How does an antibody grip a surface where charged and oily groups lie side by side? The target here, an isochorismatase family protein from Anaerococcus, presents a patch of loops, helix and strand in which lysines and acidic residues mingle with aromatic rings and leucines. Covering nonpolar surface usually helps binding, but covering a charge strips away its water, a cost that has to be repaid.

Target sequence: MEREIGSFFIEGYNFNKKTYDNKDNTLLLVIDLQEKLMPAIYESDKIIKNSACLLKVFEMYGIKKIATEQYPKGLGQSVDEIKENLDDENIFSKTSFDAITDEVSSYLKENKITNVIITGAETHICVYQTVRRLLFEGYKVFVVEDAVSSFNEKQKSLGLKAMSDMGASLVNTEMLMFDLASDAKDENFKEISKMVKNLRK

The binder is an antibody Fv, made of the variable domains of a heavy chain (HC) and a light chain (LC).

Starting design: VH: EVQLVQSGAEVKKPGASVKVSCKASGYILALFPMHWVRQAPGQGLEWIGYIYLIYRVRTYARKFQGRVTMTADTSTSTVYMELSSLRSEDTAVYYCARGLSPYSPAFAYWGQGTLVTVSS VL: DVQVTQSPSSLSASVGDRVTITCRSSQSLRDRKGINDLSWYLHKPGKAPQLLIYEASKRASGVPDRFSGSGSGTDFTLTISSLQPEDFATYYCQQIVYVEKTFGQGTKVEIK

Computed backbone of the complex, before any changes:
Amino acid sequence: MEREIGSFFIEGYNFNKKTYDNKDNTLLLVIDLQEKLMPAIYESDKIIKNSACLLKVFEMYGIKKIATEQYPKGLGQSVDEIKENLDDENIFSKTSFDAITDEVSSYLKENKITNVIITGAETHICVYQTVRRLLFEGYKVFVVEDAVSSFNEKQKSLGLKAMSDMGASLVNTEMLMFDLASDAKDENFKEISKMVKNLRK
Amino acid sequence: EVQLVQSGAEVKKPGASVKVSCKASGYILALFPMHWVRQAPGQGLEWIGYIYLIYRVRTYARKFQGRVTMTADTSTSTVYMELSSLRSEDTAVYYCARGLSPYSPAFAYWGQGTLVTVSS
Amino acid sequence: DVQVTQSPSSLSASVGDRVTITCRSSQSLRDRKGINDLSWYLHKPGKAPQLLIYEASKRASGVPDRFSGSGSGTDFTLTISSLQPEDFATYYCQQIVYVEKTFGQGTKVEIK
Repeated sequence: MEREIGSFFIEGYNFNKKTYDNKDNTLLLVIDLQEKLMPAIYESDKIIKNSACLLKVFEMYGIKKIATEQYPKGLGQSVDEIKENLDDENIFSKTSFDAITDEVSSYLKENKITNVIITGAETHICVYQTVRRLLFEGYKVFVVEDAVSSFNEKQKSLGLKAMSDMGASLVNTEMLMFDLASDAKDENFKEISKMVKNLRK
Repeated sequence: EVQLVQSGAEVKKPGASVKVSCKASGYILALFPMHWVRQAPGQGLEWIGYIYLIYRVRTYARKFQGRVTMTADTSTSTVYMELSSLRSEDTAVYYCARGLSPYSPAFAYWGQGTLVTVSS
Repeated sequence: DVQVTQSPSSLSASVGDRVTITCRSSQSLRDRKGINDLSWYLHKPGKAPQLLIYEASKRASGVPDRFSGSGSGTDFTLTISSLQPEDFATYYCQQIVYVEKTFGQGTKVEIK
């Protein structure tokens, strides 16, 4: 193995391919966007709006999507904007910060997932620990920087830097949407463009 | 050993506020929700809300929204419940309570109770 | 809002009697893991409430085995197999599945 000590070099990354050309092996994982947690989260309305948008877009392209809930007895269920875009059986509860529970791990393996796209909260806790676990297990991980957050901007920024340093790719909502609708001839291009205009407002 | 020790009885006039304290020992305050429950004379138990410091969450029953505030002082391991705009109906024994675990609000631990009397 | 209703509101019994109290919820109390999150408490005047049963059927630490809980979904029962002098009290069920916790209105068990 020809890797430098203390640096990250992801062998086999193909810069000429789209982030998720393998749609069947890609998953959107929405972490802990819950009723009682969101009021304490920096830019919560923005990350909810962007996460819900990605859920709708991924449905249009047949990409798999699940969510987790931390301690829903105390923190409530997923907010309506998220819950309405998921089947109940694809929402998993947890008490661990790391979202890769036995149930989620089984889902990943059964569906042969290799690429995981992350939205949710908190960037420096549940998101960070989940991304760390996924990278260690050999997944390609994409963190949607405008769809994750923490209780303040400083902790969000620190979490993003740490995950990027570990080898996660930082993307934003528009990057993912236009990677899917990458040609004006795409049958969903008009609807994607309309959704982008709404996000920019 | 988990112990919850509350402040003493209070007598208040209608329209005033009352602040009841609950000092926790035997565990790390921030890791567990602290709940508040009351019982008015001749009435059943009534849940008021909770504070969960690690998540920065304060959740109140709809009946108490706008009148109750919960705060904490981690340096003294103490939670406070303040009820404002008091009415005679707010006369009750107020309890703090903690669940079995951080994720189970089956209240295994209770304060001794604080009688708050609201009278003119 | 989840309502939890107990029956009966009160009862009179003698030491040694078998006592049954029911608790009904307006919504299922089964959580995402399939656990029935209903608790039972004993409450005497001048004392803090005491947890008896959690997760519908599990006895709390130090609770005598004459206390048992059963039920699932929306219907739950607390049974005291042989009432003792210290068991004359008011009993409450509580749903803990939803964020806003709800107690039943109470069942007073009095000496006959």

Numbering is sequential along each chain and follows no antibody scheme. All structures and outcomes here are computed predictions, with nothing measured in a lab. Each step makes one substitution in the template, meaning the best design so far, and is judged against it.

## Step 1: LC Val97 to Gln

LC Val97, in CDR-L3, only grazes target Lys73. What happens when a longer, polar glutamine takes its place?

Result: The substitution is predicted to be tolerated, without benefit, and the template stays. Glutamine is just as marginal a neighbor of Lys73, which may explain the indifference. Elsewhere, HC Arg56 gains a salt bridge to target Glu122, while LC Lys33 loses its hydrogen bond to the target Ser93 backbone.

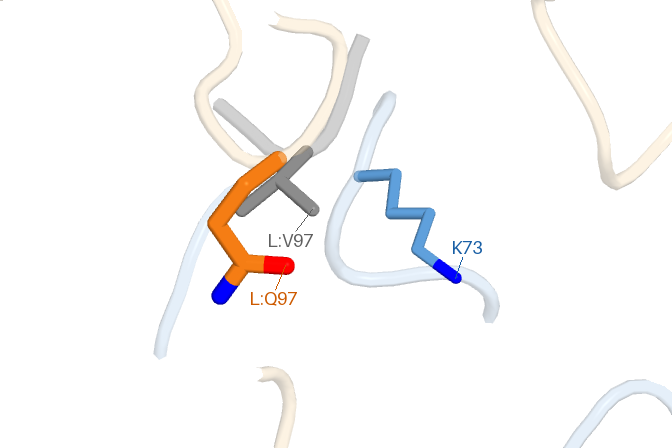
LC Val97 to Gln, with the old side chain in gray, the new one in orange and target Lys73 in blue. In every panel, a dashed line is a polar contact in that particular model; only those that persist from model to model count as bonds in the text.

## Step 2: HC Pro102 to Thr

HC Pro102, in CDR-H3, lightly brushes target Tyr71. Does it matter if this rigid residue becomes threonine?

Result: The modelled interface is essentially unchanged, so the template keeps proline. Threonine makes the same faint contact, suggesting that little depends on the ring here.

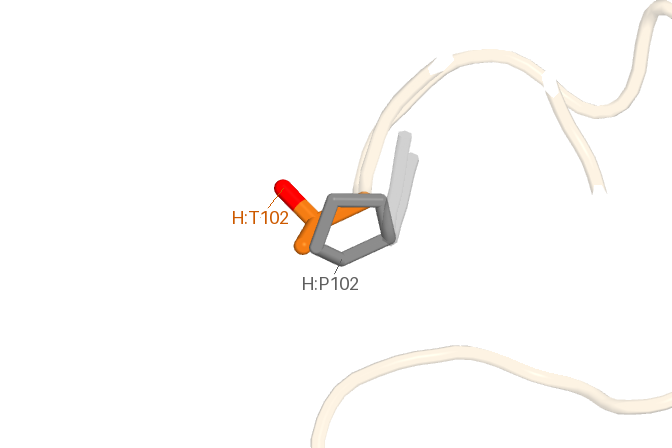
HC Pro102 to Thr, with no target residue close enough to be drawn.

## Step 3: LC Asp37 to Gly

LC Asp37, in CDR-L1, lies against target Lys73 and forms a salt bridge with it. What follows when glycine removes the side chain?

Result: The change is computed to be unfavorable and is set aside. Glycine has no lasting contact with the target, and the likely cost is that the positive charge of Lys73 is less well compensated.

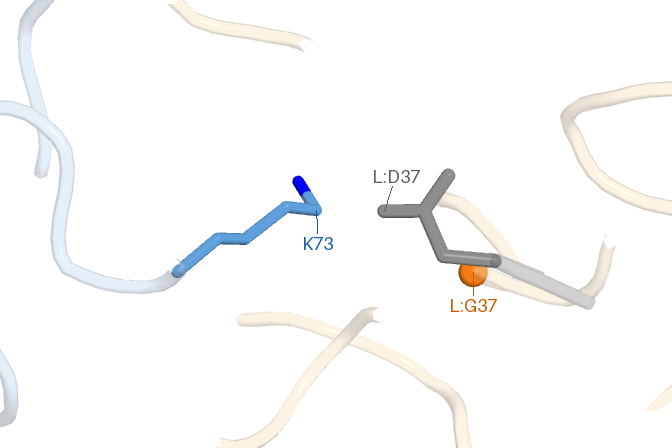
LC Asp37 to Gly, beside target Lys73.

## Step 4: HC Tyr50 to Lys

HC Tyr50, in CDR-H2, rests on target Gly74 and hydrogen-bonds to its backbone. How does lysine, another hydrogen-bond donor, fare here?

Result: It is predicted to be severely damaging, and tyrosine stays. The variant cannot be placed reliably on the target, so its contacts are unknown. Plausibly, a flat ring suits the exposed backbone of a glycine, whereas lysine is flexible and brings a positive charge near target Lys73.

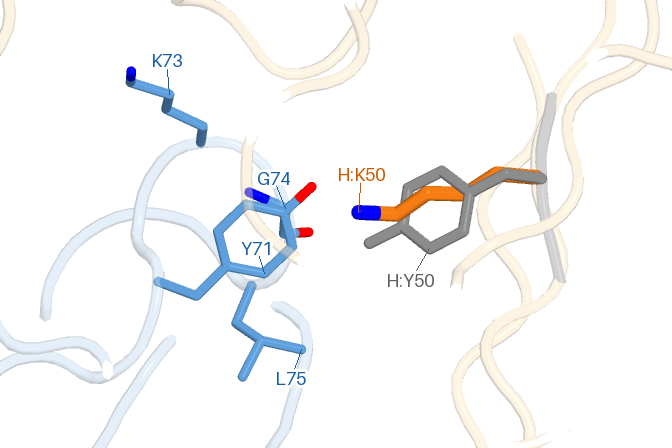
HC Tyr50 to Lys, with the variant laid onto the template's pose near target Tyr71, Lys73, Gly74 and Leu75.

## Step 5: HC Ile54 to Phe

HC Ile54, in CDR-H2, makes no consistent contact with the target. What does an aromatic phenylalanine do in its place?

Result: The modelled interface improves, and this variant becomes the template. The new ring settles against target Phe97, in a loop. Its longer reach probably lets it cover nonpolar surface that isoleucine misses.

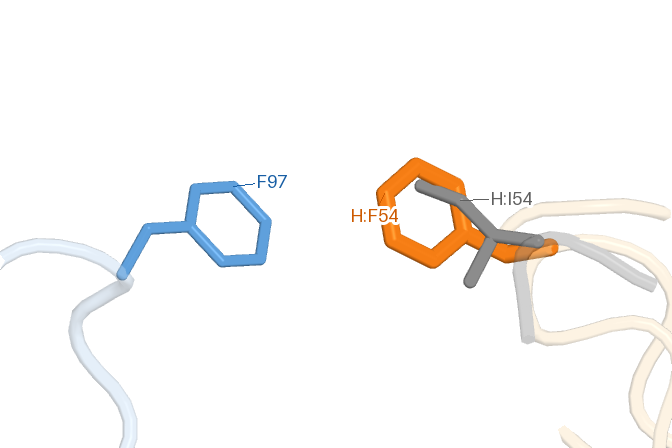
HC Ile54 to Phe, beside target Phe97.

## Step 6: HC Phe32 to Tyr

HC Phe32, in CDR-H1, has no regular partner on the target. Does adding a hydroxyl, to make tyrosine, change anything?

Result: The computed effect is neutral, and the template is retained. Tyrosine does not engage the target either, so its hydroxyl apparently has nothing to offer the interface.

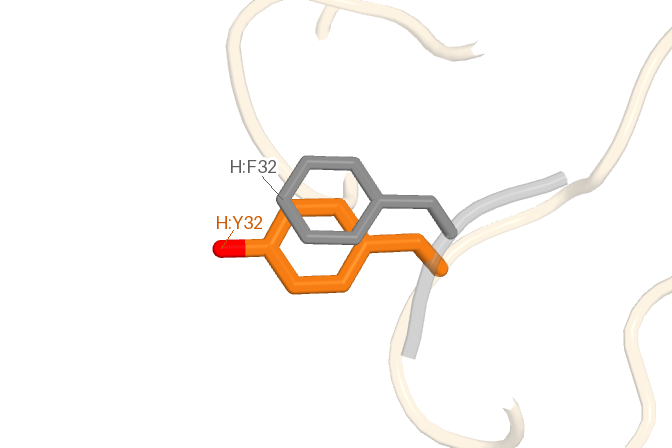
HC Phe32 to Tyr, with no target residue near enough to show.

## Step 7: LC Asp31 to Asn

LC Asp31, in CDR-L1, presses against target Lys73 and pairs with its charge. What is the effect of asparagine, which has nearly the same shape but is neutral?

Result: The substitution is predicted to diminish binding sharply and is not kept. The salt bridge disappears and Asn31 only skims Lys73; a new contact between HC Pro33 and target Tyr71 does not make up for it. Because the shape changes so little, the negative charge is very likely what this position contributes.

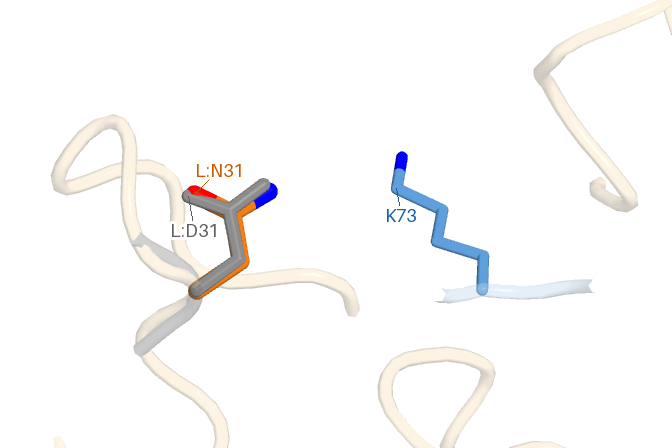
LC Asp31 to Asn, beside target Lys73.

## Step 8: HC Pro105 to Leu

HC Pro105, in CDR-H3, is in glancing contact with target Tyr71 and Lys73. How does the larger leucine compare?

Result: The modelled interface deteriorates, so proline remains. Leucine actually sits more snugly against both target residues, so the contacts do not explain the loss. One possibility is that proline's restricted backbone holds the loop in a useful shape.

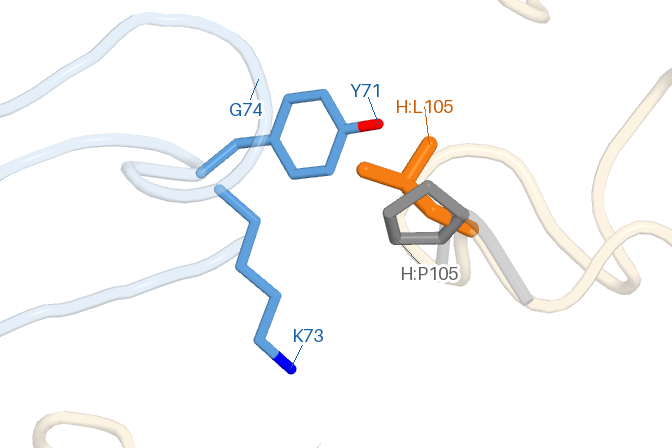
HC Pro105 to Leu, with target Tyr71, Lys73 and Gly74.

## Step 9: HC Tyr52 to Trp

HC Tyr52, in CDR-H2, leans on target Tyr71. What comes of exchanging it for the bulkier tryptophan?

Result: The exchange is predicted to be advantageous, and Trp52 joins HC Phe54 in the template. Tryptophan keeps the contact with Tyr71 and also reaches target Leu75, while HC Pro105 closes onto Tyr71. The broader ring system probably covers this nonpolar patch more completely.

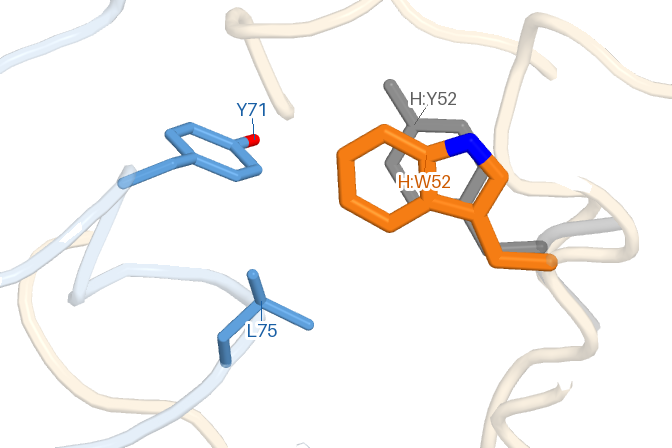
HC Tyr52 to Trp, with target Tyr71 and Leu75.

## Step 10: LC Arg32 to Ala

In the current template, LC Arg32 of CDR-L1 forms salt bridges with target Glu69 and Asp88 and lies along target Ile91 and Ser93. What happens when it is cut back to alanine?

Result: The truncation is predicted to be tolerated, though the template keeps arginine. Only a faint contact with Ser93 survives. Elsewhere, HC Tyr55 meets target Leu37, and HC Pro105 eases off target Tyr71. Perhaps arginine's interactions only just repay the cost of desolvating and immobilizing it: a salt bridge in a model need not be a net gain.

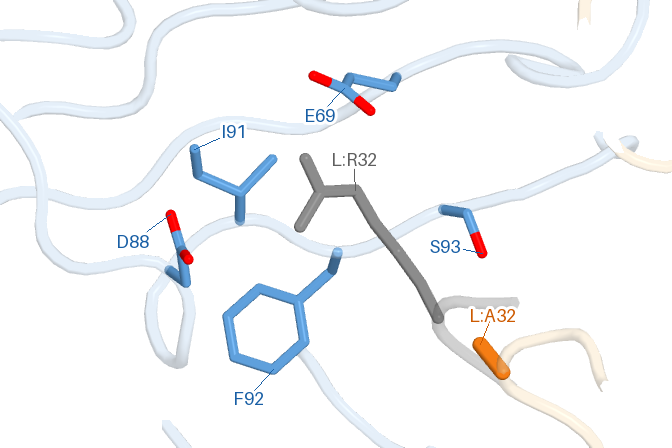
LC Arg32 to Ala, with target Glu69, Asp88, Ile91, Phe92 and Ser93.

## Step 11: HC Thr59 to Met

HC Thr59, in CDR-H2, sits against target Lys36, a loop residue. How does a longer, more hydrophobic methionine perform?

Result: Methionine is computed to be unfavorable and is dropped. It still contacts Lys36, but HC Pro105 loses its packing with target Tyr71. The extra length finds no new partner and may instead nudge the surrounding interface out of place.

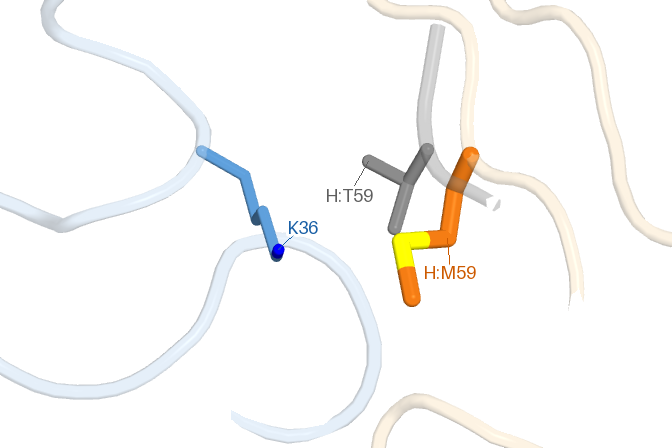
HC Thr59 to Met, beside target Lys36.

## Step 12: LC Val97 to Leu

LC Val97 still lies at the fringe of target Lys73. What does leucine, one carbon larger, bring?

Result: Predicted binding stays about level, and the template is unchanged. Leucine makes fuller contact with Lys73, while LC Arg32 slips away from target Ser93. As with glutamine, the identity of this side chain seems to matter little.

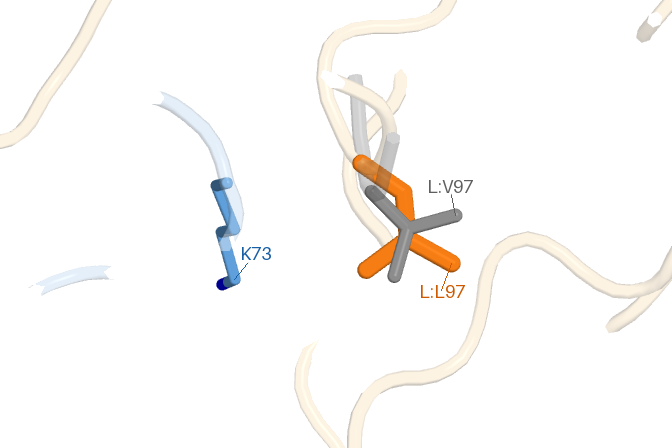
LC Val97 to Leu, beside target Lys73.

## Step 13: LC Lys33 to Arg

LC Lys33, in CDR-L1, hydrogen-bonds to the backbone of target Ser93 and forms a salt bridge with target Glu103. What happens with arginine, which carries the same charge?

Result: The swap is predicted to be damaging, so lysine stays. Arginine loses the hydrogen bond and the salt bridge, and merely brushes Ser93. Lysine's compact amino group probably fits a geometry that the wide, flat guanidinium cannot match.

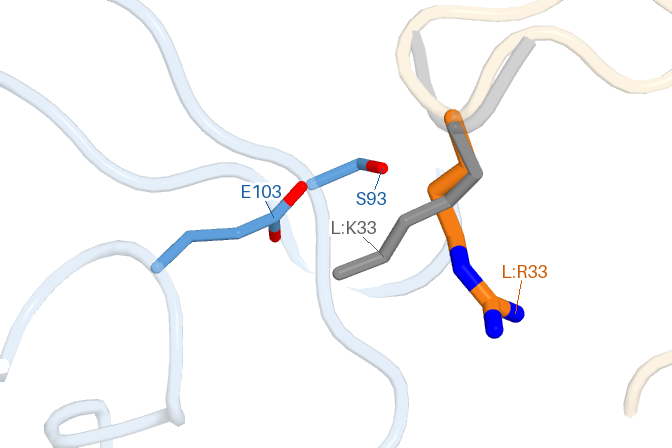
LC Lys33 to Arg, with target Ser93 and Glu103.

## Step 14: HC Pro105 to Tyr

HC Pro105 now rests against target Tyr71 and Lys73. How does an aromatic tyrosine fare at this position?

Result: Tyrosine is predicted to diminish binding and is not adopted. It contacts target Tyr71 and Gly74, and its backbone hydrogen-bonds to Tyr71, as does that of HC Tyr103. These gains do not account for the outcome, which, as with leucine, may reflect the loss of proline's constraint on the loop.

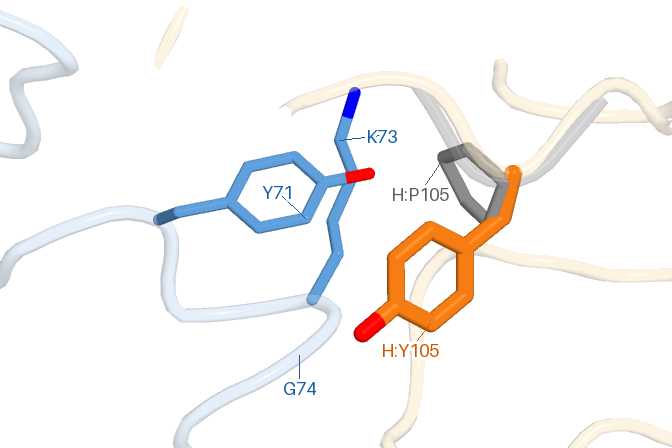
HC Pro105 to Tyr, with target Tyr71, Lys73 and Gly74.

## Step 15: LC Ile96 to Gly

LC Ile96, in CDR-L3, makes only slight contact with target Lys73. What follows when this branched residue becomes glycine?

Result: The substitution is computed to be favorable and enters the template. Glycine remains marginal to Lys73, while HC Tyr55 gains contact with target Leu37 and HC Pro105 loses its packing with target Tyr71. The same shifts accompany the neutral outcome of step 10, so the contacts offer no clear explanation. Removing bulk may let the neighboring loops settle more comfortably.

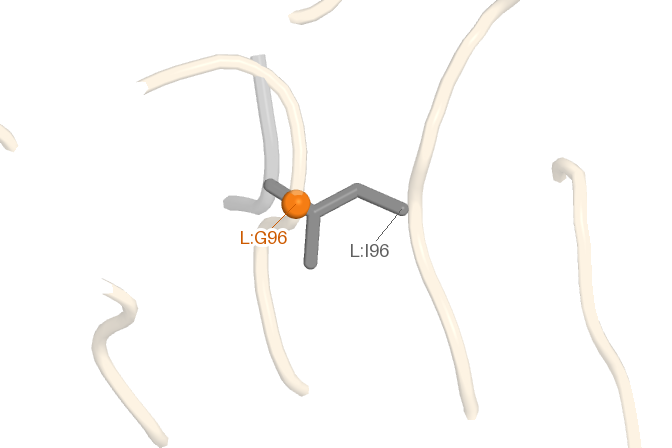
LC Ile96 to Gly, with no target residue close enough to be drawn.

## Step 16: LC Val97 to Gln

LC Val97, now next to a glycine, still just reaches target Lys73. Does glutamine behave differently in this setting?

Result: Once again it is predicted to be tolerated, and the template keeps valine. Glutamine now lies against Lys73, but HC Pro105 loses its hold on that residue, the HC Ser104 backbone loses a hydrogen bond to target Tyr71, and LC Arg32 parts from target Ile91. The gain and losses may roughly cancel.

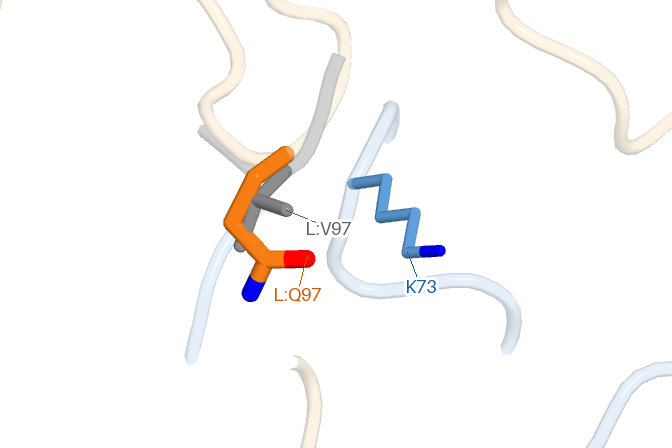
LC Val97 to Gln, shown with target Lys73.

## Step 17: HC Pro105 to Ile

In this template, HC Pro105 nestles against target Lys73. What does isoleucine, whose branched side chain also limits backbone motion, do here?

Result: The modelled interface deteriorates, and proline is kept. Isoleucine contacts target Tyr71 instead of Lys73; HC Tyr55 gains a hydrogen bond to target Gln70, and LC Val99 loses contact with target Gly74. Since leucine, tyrosine and isoleucine all fall short despite differing contacts, proline's compact ring or fixed backbone is probably what counts.

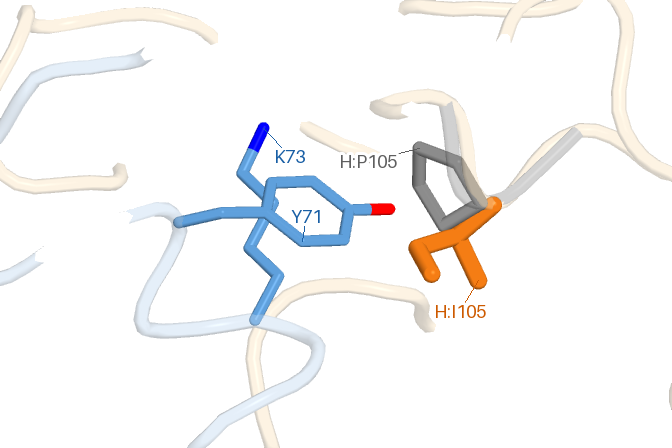
HC Pro105 to Ile, with target Tyr71 and Lys73.

## The resulting design

The best design of the series carries HC Ile54 to Phe, HC Tyr52 to Trp and LC Ile96 to Gly. Its interface is modelled with confidence and is computed to be far more favorable than that of the starting design.

Final design: VH: EVQLVQSGAEVKKPGASVKVSCKASGYILALFPMHWVRQAPGQGLEWIGYIWLFYRVRTYARKFQGRVTMTADTSTSTVYMELSSLRSEDTAVYYCARGLSPYSPAFAYWGQGTLVTVSS VL: DVQVTQSPSSLSASVGDRVTITCRSSQSLRDRKGINDLSWYLHKPGKAPQLLIYEASKRASGVPDRFSGSGSGTDFTLTISSLQPEDFATYYCQQGVYVEKTFGQGTKVEIK

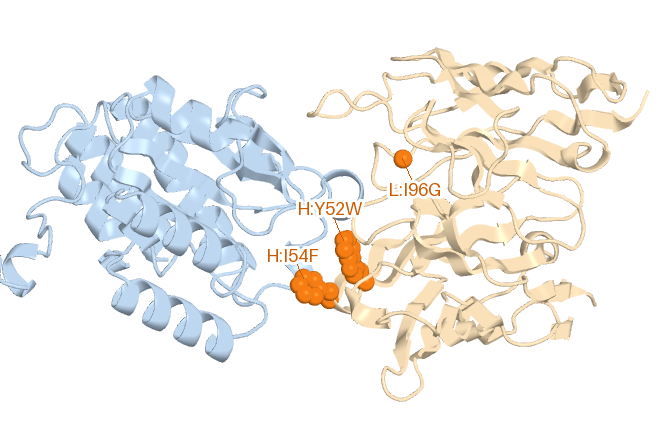
The whole final complex, with the target in pale blue, the binder in pale orange and the side chains that differ from the start as orange spheres.

## What this target wants from a binder

The predictions favor negative charge around target Lys73, supplied by LC Asp31 and LC Asp37. Even a neutral look-alike at LC position 31 carries a large computed penalty. Nearby, LC position 33 favors lysine over arginine for reaching target Ser93 and Glu103.

On the heavy chain, the predictions favor aromatic side chains in CDR-H2: Tyr50 against the backbone of target Gly74, Trp52 across target Tyr71 and Leu75, and Phe54 against target Phe97. Compact residues are preferred at other positions, namely HC Pro105, HC Thr59 and LC Gly96, although the reasons are less certain. HC positions 32 and 102 and LC positions 32 and 97 accept the alternatives tried with little predicted effect.

The changes to avoid, by these predictions, are removing either aspartate beside target Lys73, putting lysine at HC position 50 or arginine at LC position 33, lengthening HC Thr59 to methionine, and trading HC Pro105 for a bulky residue, even one that appears to make more contact.